Researcher: The target is the ribosome-associated translation inhibitor RaiA from Bacteroidota.

Target sequence: MVIDFQSTNFKADRKLLDFISSKLAKLDHFHDRIVNATVYMKVDHVPDKNNKTLEIKINVADTQLFVTEHDRTFEAATDNALMALKNQLVKYKNRQVSS

Starting nanobody, numbered sequentially: EVQLVESGGGLVQAGGSLGLSCSASGLTVSNHATGWYRQAPGKQREFVARIYRNGSISYADTVKGRFTISRDNAKNTVYLQMNSLKPEDTAVYYCSSEVRIDEYYWGQGTLVTVSS

Predicted structure:
Amino acid sequence: MVIDFQSTNFKADRKLLDFISSKLAKLDHFHDRIVNATVYMKVDHVPDKNNKTLEIKINVADTQLFVTEHDRTFEAATDNALMALKNQLVKYKNRQVSS
Amino acid sequence: EVQLVESGGGLVQAGGSLGLSCSASGLTVSNHATGWYRQAPGKQREFVARIYRNGSISYADTVKGRFTISRDNAKNTVYLQMNSLKPEDTAVYYCSSEVRIDEYYWGQGTLVTVSS
């Protein structure tokens, strides 16, 4: 799976990018219809610790799936985003079968 | 179509309380970061409070301890309870939901006026 990383207001380090890549690779392993992914990362200008925004866009055959998460760390946001994307992929697969 | 509709604005004396609500249609508030911003005359719009997908909450420093955000998923509604109001809290209050990174839906706003 090809992953494009885009970050705003900070420079993502290699450990973070490797973490996200390894998590997305597990999703790709279970769902062979994924074409590519784009990961957007932003540090919000808010006065508390929940200032990390992460969005994952995945292209699947004939559609796009998105999830946007906010958390204290990009790693926690990634885990939550992949859980939500897995649920969306299950729903997408069921719609393909039912018709 | 997505709609965010604020209600509860009005005139209140300093030290008073006011509750705002934001009723959403066309999106599910529990799936997005939804919250409140405000804009006073001649000033830029500023962040007030936000409740995230996972239920965690952020407040601007200027409202911490006085304002409380909450969410009712069954009613698809987000609330802002404002206590100990000050004249500086006078503004149009906007409900906002970030449905994708840097992509927001906005309500039309509700005016809150705090008299001294």

Modeller: All structures and outcomes here are computed predictions, untested by experiment.

Researcher: For the first round, true or false: Glu98Leu in the binder is predicted to favor binding.

Modeller: False; it is predicted to disfavor binding. In CDR3, Glu98 forms a salt bridge with target Lys42 and a hydrogen bond to target His70. Leucine can make neither, and the variant cannot be placed reliably, suggesting this site needs a polar partner. The starting design remains the template.

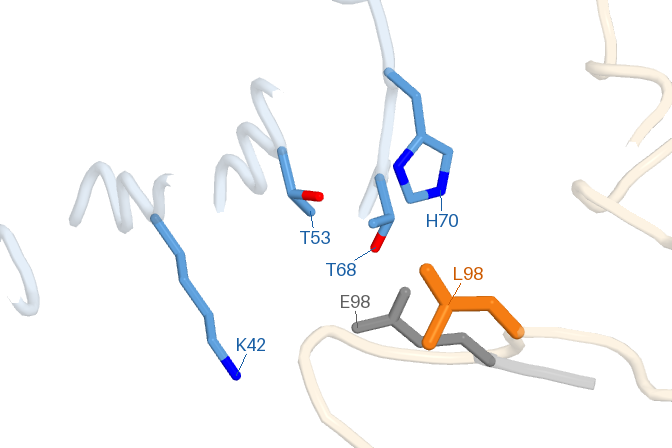
Glu98Leu beside target Lys42 and His70, with the old side chain gray, the new one orange and target residues blue. Here and below, any dashes link polar atoms that lie close in one sampled model; only those that persist from model to model count as bonds in the text.

Researcher: Would Tyr52Ile, in CDR2, hurt the modelled grip?

Modeller: No, it should improve it. Tyrosine packs against target Asn50 and His70 and hydrogen-bonds to the Asn50 backbone. Isoleucine keeps the His70 contact, while binder Arg50 takes over the backbone bond, perhaps because the smaller neighbor leaves room. This becomes the template.

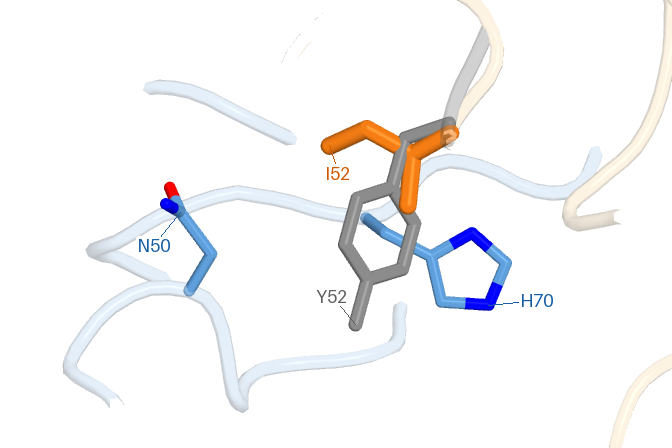
Tyr52Ile beside target Asn50 and His70.

Researcher: Is Ser56Gly+Asp102Asn predicted to bind worse than the template?

Modeller: No, better. In CDR2, glycine gives up most of serine's contact with target Asn50. In CDR3, Asn102 still rests against target Lys42, with a hydrogen bond replacing the salt bridge. Binder Asn54 also gains a hydrogen bond to target Asp71. Both mutations carry forward, and neither can be credited alone.

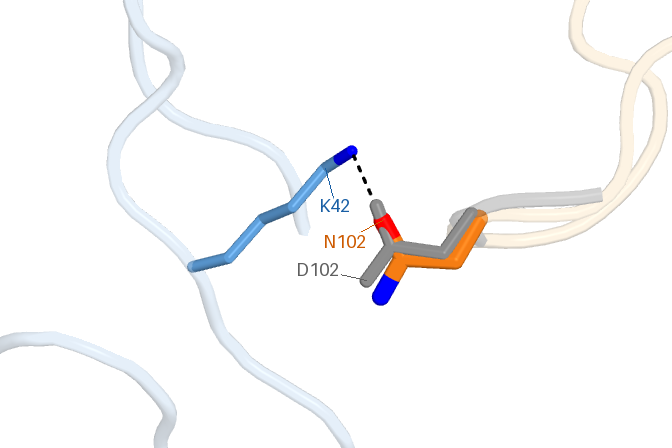
Asp102Asn beside target Lys42.

Researcher: Is Ile101Asn expected to be a stronger binder?

Modeller: No, far weaker. Ile101, in CDR3, lies across target strand residues Tyr40, Met41, Lys42, Thr53 and Glu55, and its backbone hydrogen-bonds to Glu55. With asparagine, no dependable arrangement emerges. A polar amide probably substitutes poorly for that hydrophobic packing, so isoleucine stays.

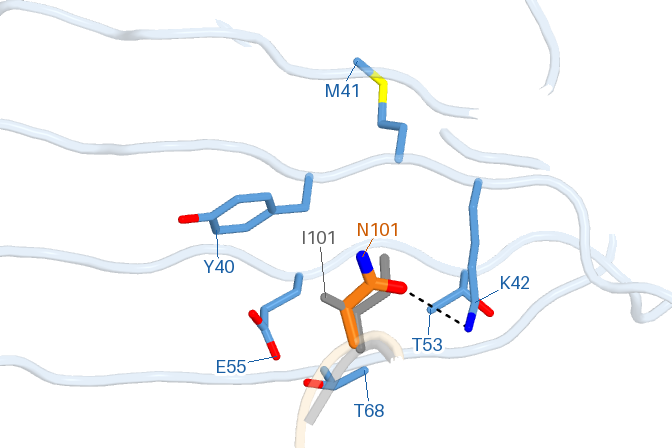
Ile101Asn beside target Tyr40, Met41, Lys42, Thr53 and Glu55.

Researcher: True or false: Arg100Tyr, next door, would favor binding in the predictions.

Modeller: False; it would disfavor it. Both side chains lean on target Phe66, so the contacts do not explain the drop. The template keeps arginine.

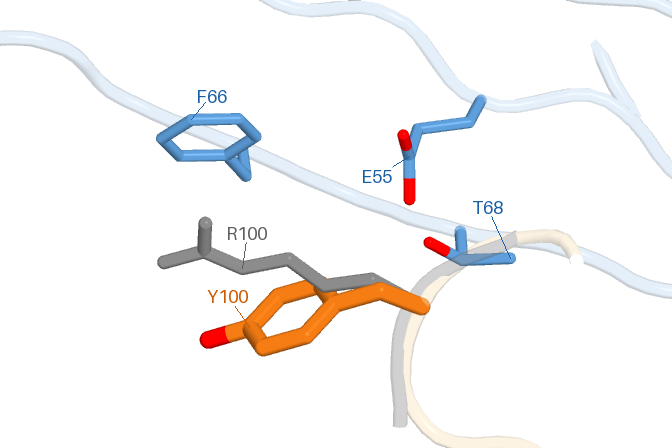
Arg100Tyr beside target Glu55, Phe66 and Thr68.

Researcher: Would Ile101Leu hurt the predicted grip?

Modeller: Yes, it would weaken it. Leucine keeps the backbone bond and most of the packing but misses target Met41. Binder Asn54 loses its bond to target Asp71, and binder Asn102 its packing on target Lys42. Shape seems to matter as well as hydrophobicity, and Ile101 remains.

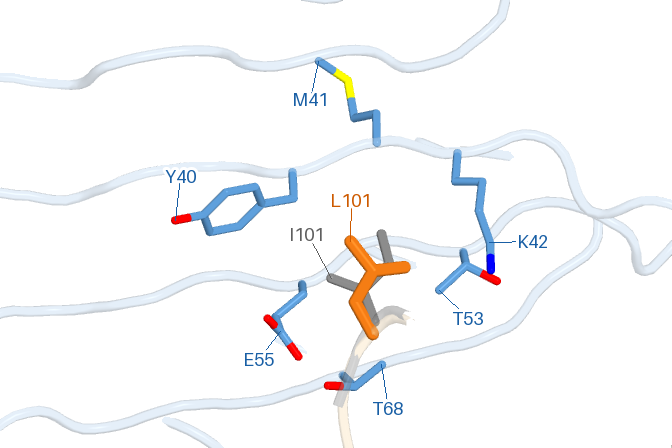
Ile101Leu beside target Tyr40, Met41, Lys42, Thr53 and Glu55.

Researcher: Is Arg53Lys, in CDR2, worse at binding?

Modeller: No, it is predicted to be better and becomes the template. Lysine preserves the salt bridge with target Glu69, though not arginine's packing there. Binder Arg100 gains contact with target Glu55, while the Asn54 bond to target Asp71 disappears. This exchange does not clearly explain the gain.

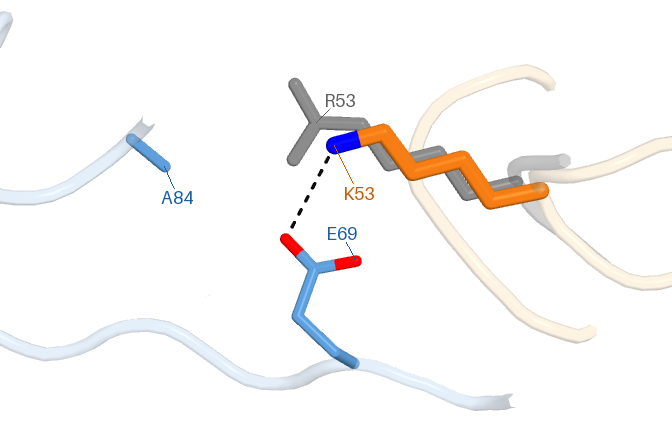
Arg53Lys beside target Glu69 and Ala84.

Researcher: Is Gly56Arg+Arg100Gly a stronger binder in the predictions?

Modeller: No, much weaker, so the template stands. Arg56 packs against target Asn50 and Arg72 and forms a salt bridge with target Asp71, but brings its positive charge close to Arg72. Gly100 gives up packing on target Glu55 and Phe66, along with a salt bridge to Glu55. Either repulsion or lost contact could be responsible.

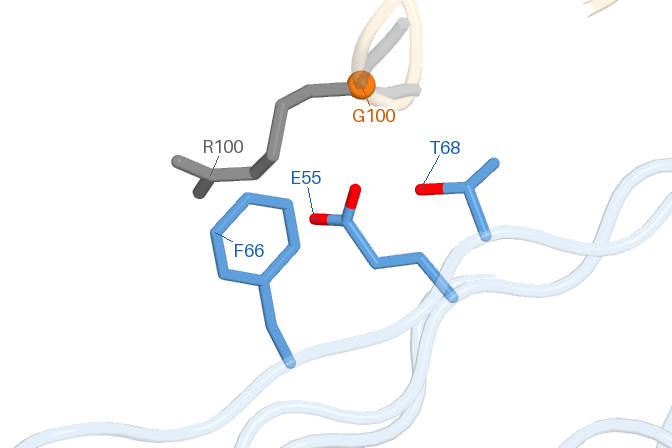
Arg100Gly beside target Glu55, Phe66 and Thr68.

Researcher: True or false: Thr34Ile, in CDR1, is expected to favor binding.

Modeller: True, and it joins the template. Neither residue touches the target consistently, so the effect is presumably indirect, perhaps through loop positioning. Binder Ile52 and Asn54 now engage target Asp71, and the backbone of binder Val99 hydrogen-bonds to target Thr68, although some CDR3 packing on target Met41 and Lys42 is lost.

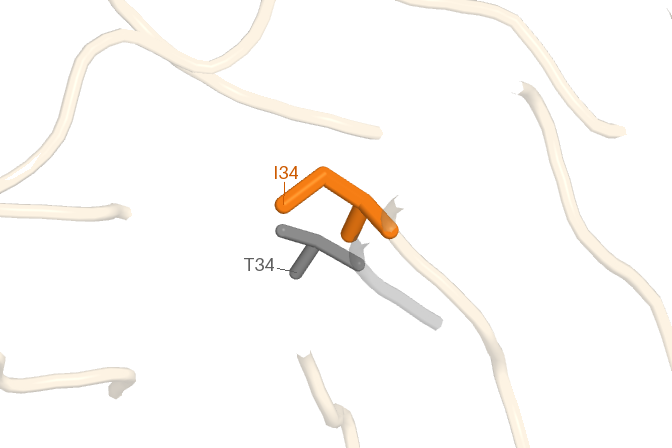
Thr34Ile, with no target residue near enough to draw.

Researcher: Would Arg50Asn+Ile52Leu, both in CDR2, hurt the modelled grip?

Modeller: Yes, it would weaken it greatly. Arg50 forms a salt bridge with target Asp44, packs on target Val46 and bonds to the target's Asn50 backbone. Its replacement offers only hydrogen bonds to target Asp48 and Asn50. Leu52 keeps target Asn50 and His70 but loses Asp71. The missing salt bridge is a plausible cause, though the mutations cannot be separated. Neither is kept.

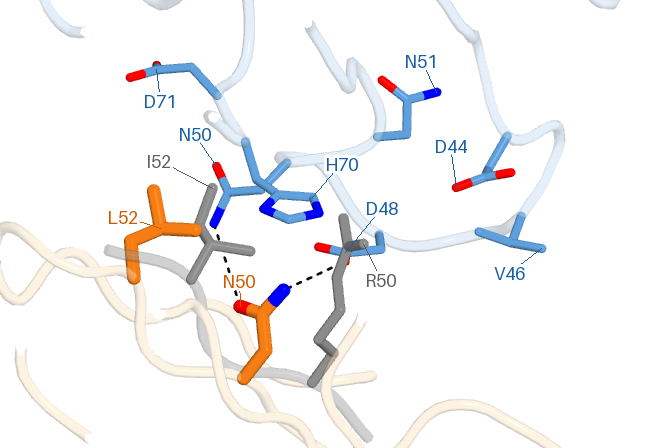
Arg50Asn+Ile52Leu beside target Asp44, Val46, Asp48, Asn50, His70 and Asp71.

Researcher: Is Lys53Asp+Val99Thr predicted to bind worse?

Modeller: Yes, far worse, and both are dropped. Asp53 puts a negative charge beside target Glu69, where lysine has a salt bridge. In CDR3, Thr99 only grazes target Thr68, losing valine's backbone hydrogen bond. Both changes could contribute.

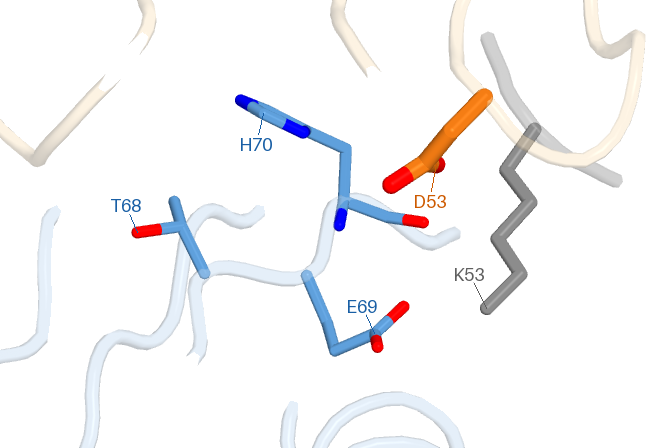
Lys53Asp beside target Thr68, Glu69 and His70.

Researcher: Is Glu98Arg expected to bind more strongly?

Modeller: No, far more weakly. Glutamate sits near target Asp44, a like charge, and arginine turns that into a salt bridge while also bonding to target Thr53. However, it now faces positive target Lys42 and loses the bond to target His70. Pairing with Lys42 and His70 appears to matter more, so Glu98 stays.

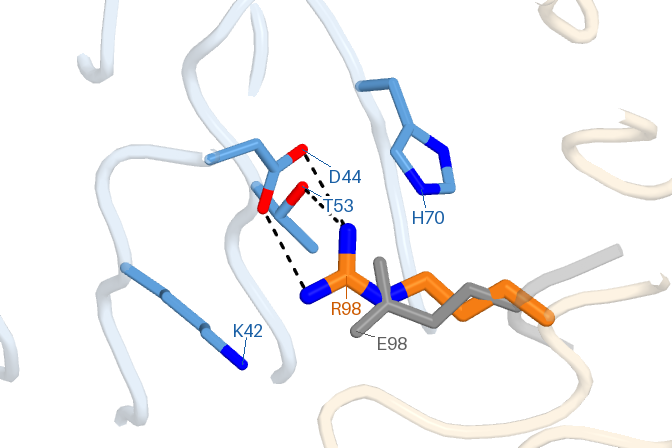
Glu98Arg beside target Lys42, Asp44, Thr53 and His70.

Researcher: True or false: Ser58His, in CDR2, would favor predicted binding.

Modeller: False; it would strongly disfavor it. Serine nestles against target loop residues Val46 and Asp48. Histidine trades Val46 for packing and a backbone bond at target Asn50, while binder Phe47 loses target Pro47 and binder Arg50 loses Val46. The ring may shift this loop, and the template is unchanged.

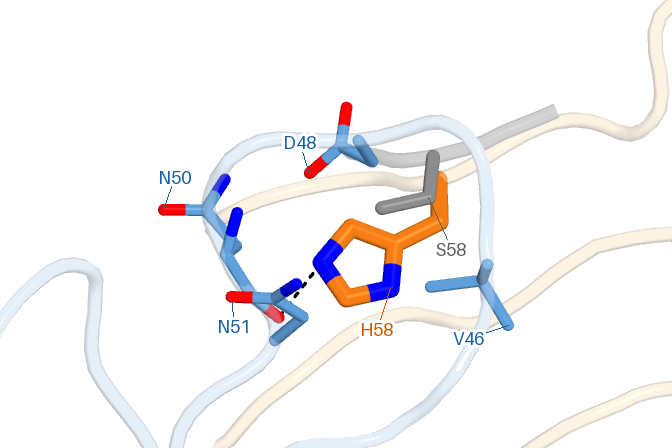
Ser58His beside target Val46, Asp48 and Asn50.

Researcher: Would Ser58Thr hurt the grip?

Modeller: Yes, the predicted loss is large. Threonine touches target Pro47 and Asp48 but, like histidine, loses Val46. Even one extra methyl group seems hard to accommodate, so serine stays.

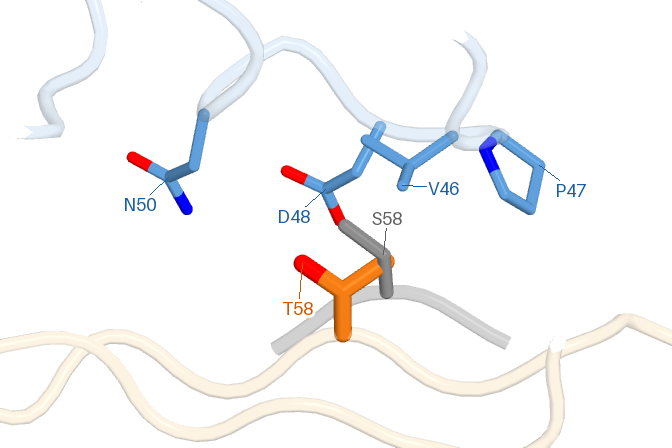
Ser58Thr beside target Val46, Pro47 and Asp48.

Researcher: Is Lys53Arg+Gly56Ser worse at binding?

Modeller: Yes, it is predicted to be much worse, and the template holds. These restored starting residues keep the salt bridge to target Glu69 and the faint touch on target Asn50. Elsewhere, binder Ile52 and Asn54 lose target Asp71 and binder Ser58 loses target Val46, while binder Ile101 regains target Met41. CDR2 may sit less snugly, but neither mutation can be singled out.

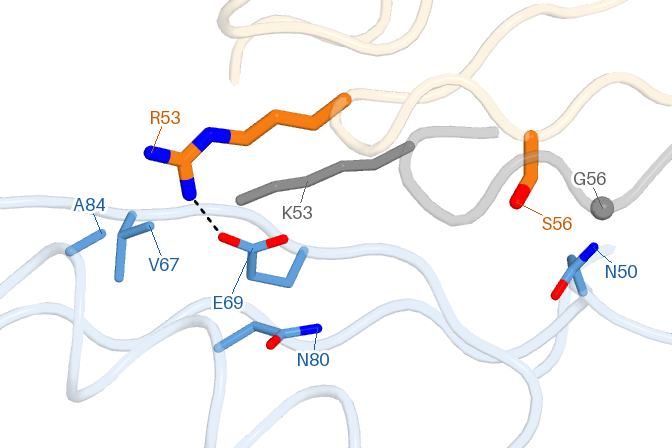
Lys53Arg+Gly56Ser beside target Asn50 and Glu69.

Researcher: Is Tyr104Phe, in CDR3, a stronger binder?

Modeller: No, it is predicted to be about equivalent. Tyrosine merely brushes target Lys42 and phenylalanine makes no lasting contact, so the hydroxyl probably contributes little. The template keeps tyrosine.

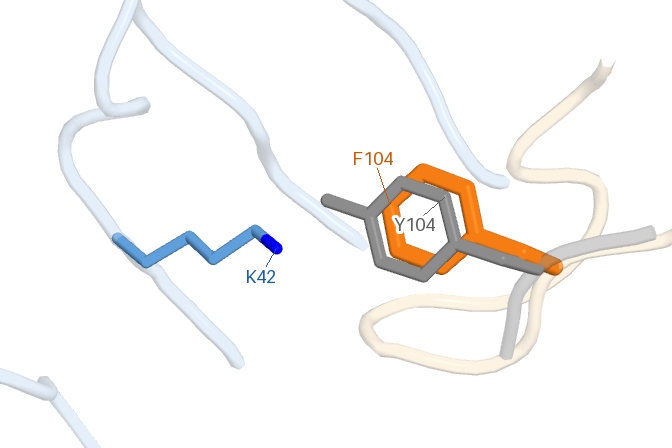
Tyr104Phe beside target Lys42.

Researcher: True or false: Ile57Leu, in CDR2, is expected to favor binding.

Modeller: False; binding should be essentially unaffected. Both residues only skim target Asp48 and Asn50, and binder Asn102 regaining its packing on target Lys42 brings no evident benefit. Isoleucine stays.

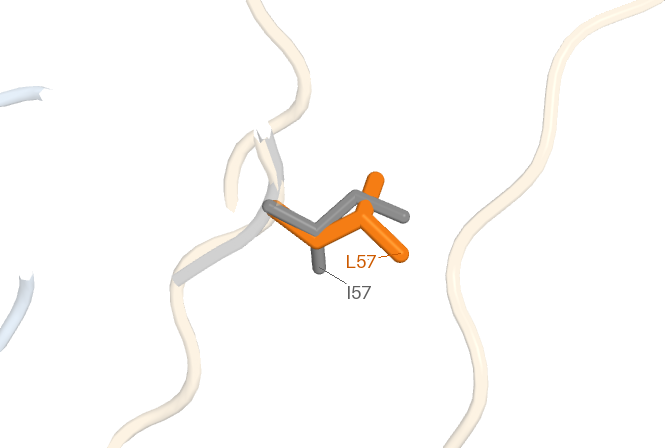
Ile57Leu, with no target residue near enough to draw.

Researcher: Which design is best overall?

Modeller: The one carrying Thr34Ile+Tyr52Ile+Arg53Lys+Ser56Gly+Asp102Asn. It is predicted to bind far better than the start, with a confidently modelled interface.

Final sequence: EVQLVESGGGLVQAGGSLGLSCSASGLTVSNHAIGWYRQAPGKQREFVARIIKNGGISYADTVKGRFTISRDNAKNTVYLQMNSLKPEDTAVYYCSSEVRINEYYWGQGTLVTVSS

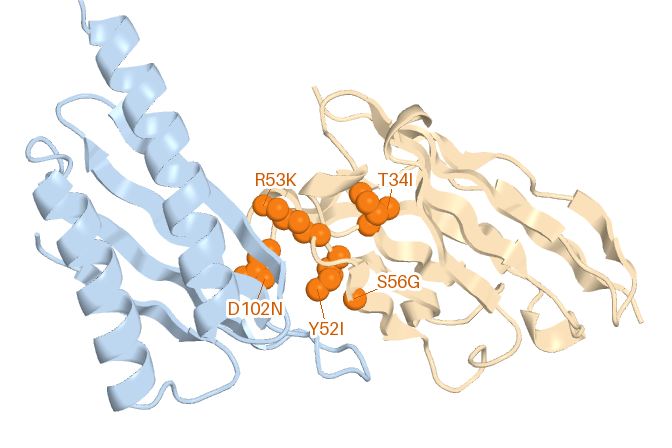
The final complex, with the target pale blue, the binder pale orange and side chains that differ from the start as orange spheres.

Researcher: What does this target want from a binder?

Modeller: Along the target's strands, the predictions favor a CDR3 with hydrophobic, beta-branched Ile101 covering Tyr40, Lys42, Thr53 and Glu55, and acidic Glu98 pairing with Lys42 and His70. Binder Arg100 meets target Glu55 and Phe66, while the backbones of binder Val99 and Ile101 bond to target Thr68 and Glu55.

In CDR2, they favor positive Arg50 and Lys53 opposite target Asp44 and Glu69, compact Ile52 against target His70, and small Ser58 beside target Val46, with framework Phe47 covering target Val46 and Pro47. Binder Ile34 seems to help indirectly, and Gly56 and Asn102 are favored as a pair.

They argue against enlarging binder Ser58, removing or reversing the charge of Glu98, or replacing Arg100 with tyrosine or Ile101 with asparagine or even leucine. Like charges facing target Glu69 or Arg72 also look risky, though each appears only alongside another mutation.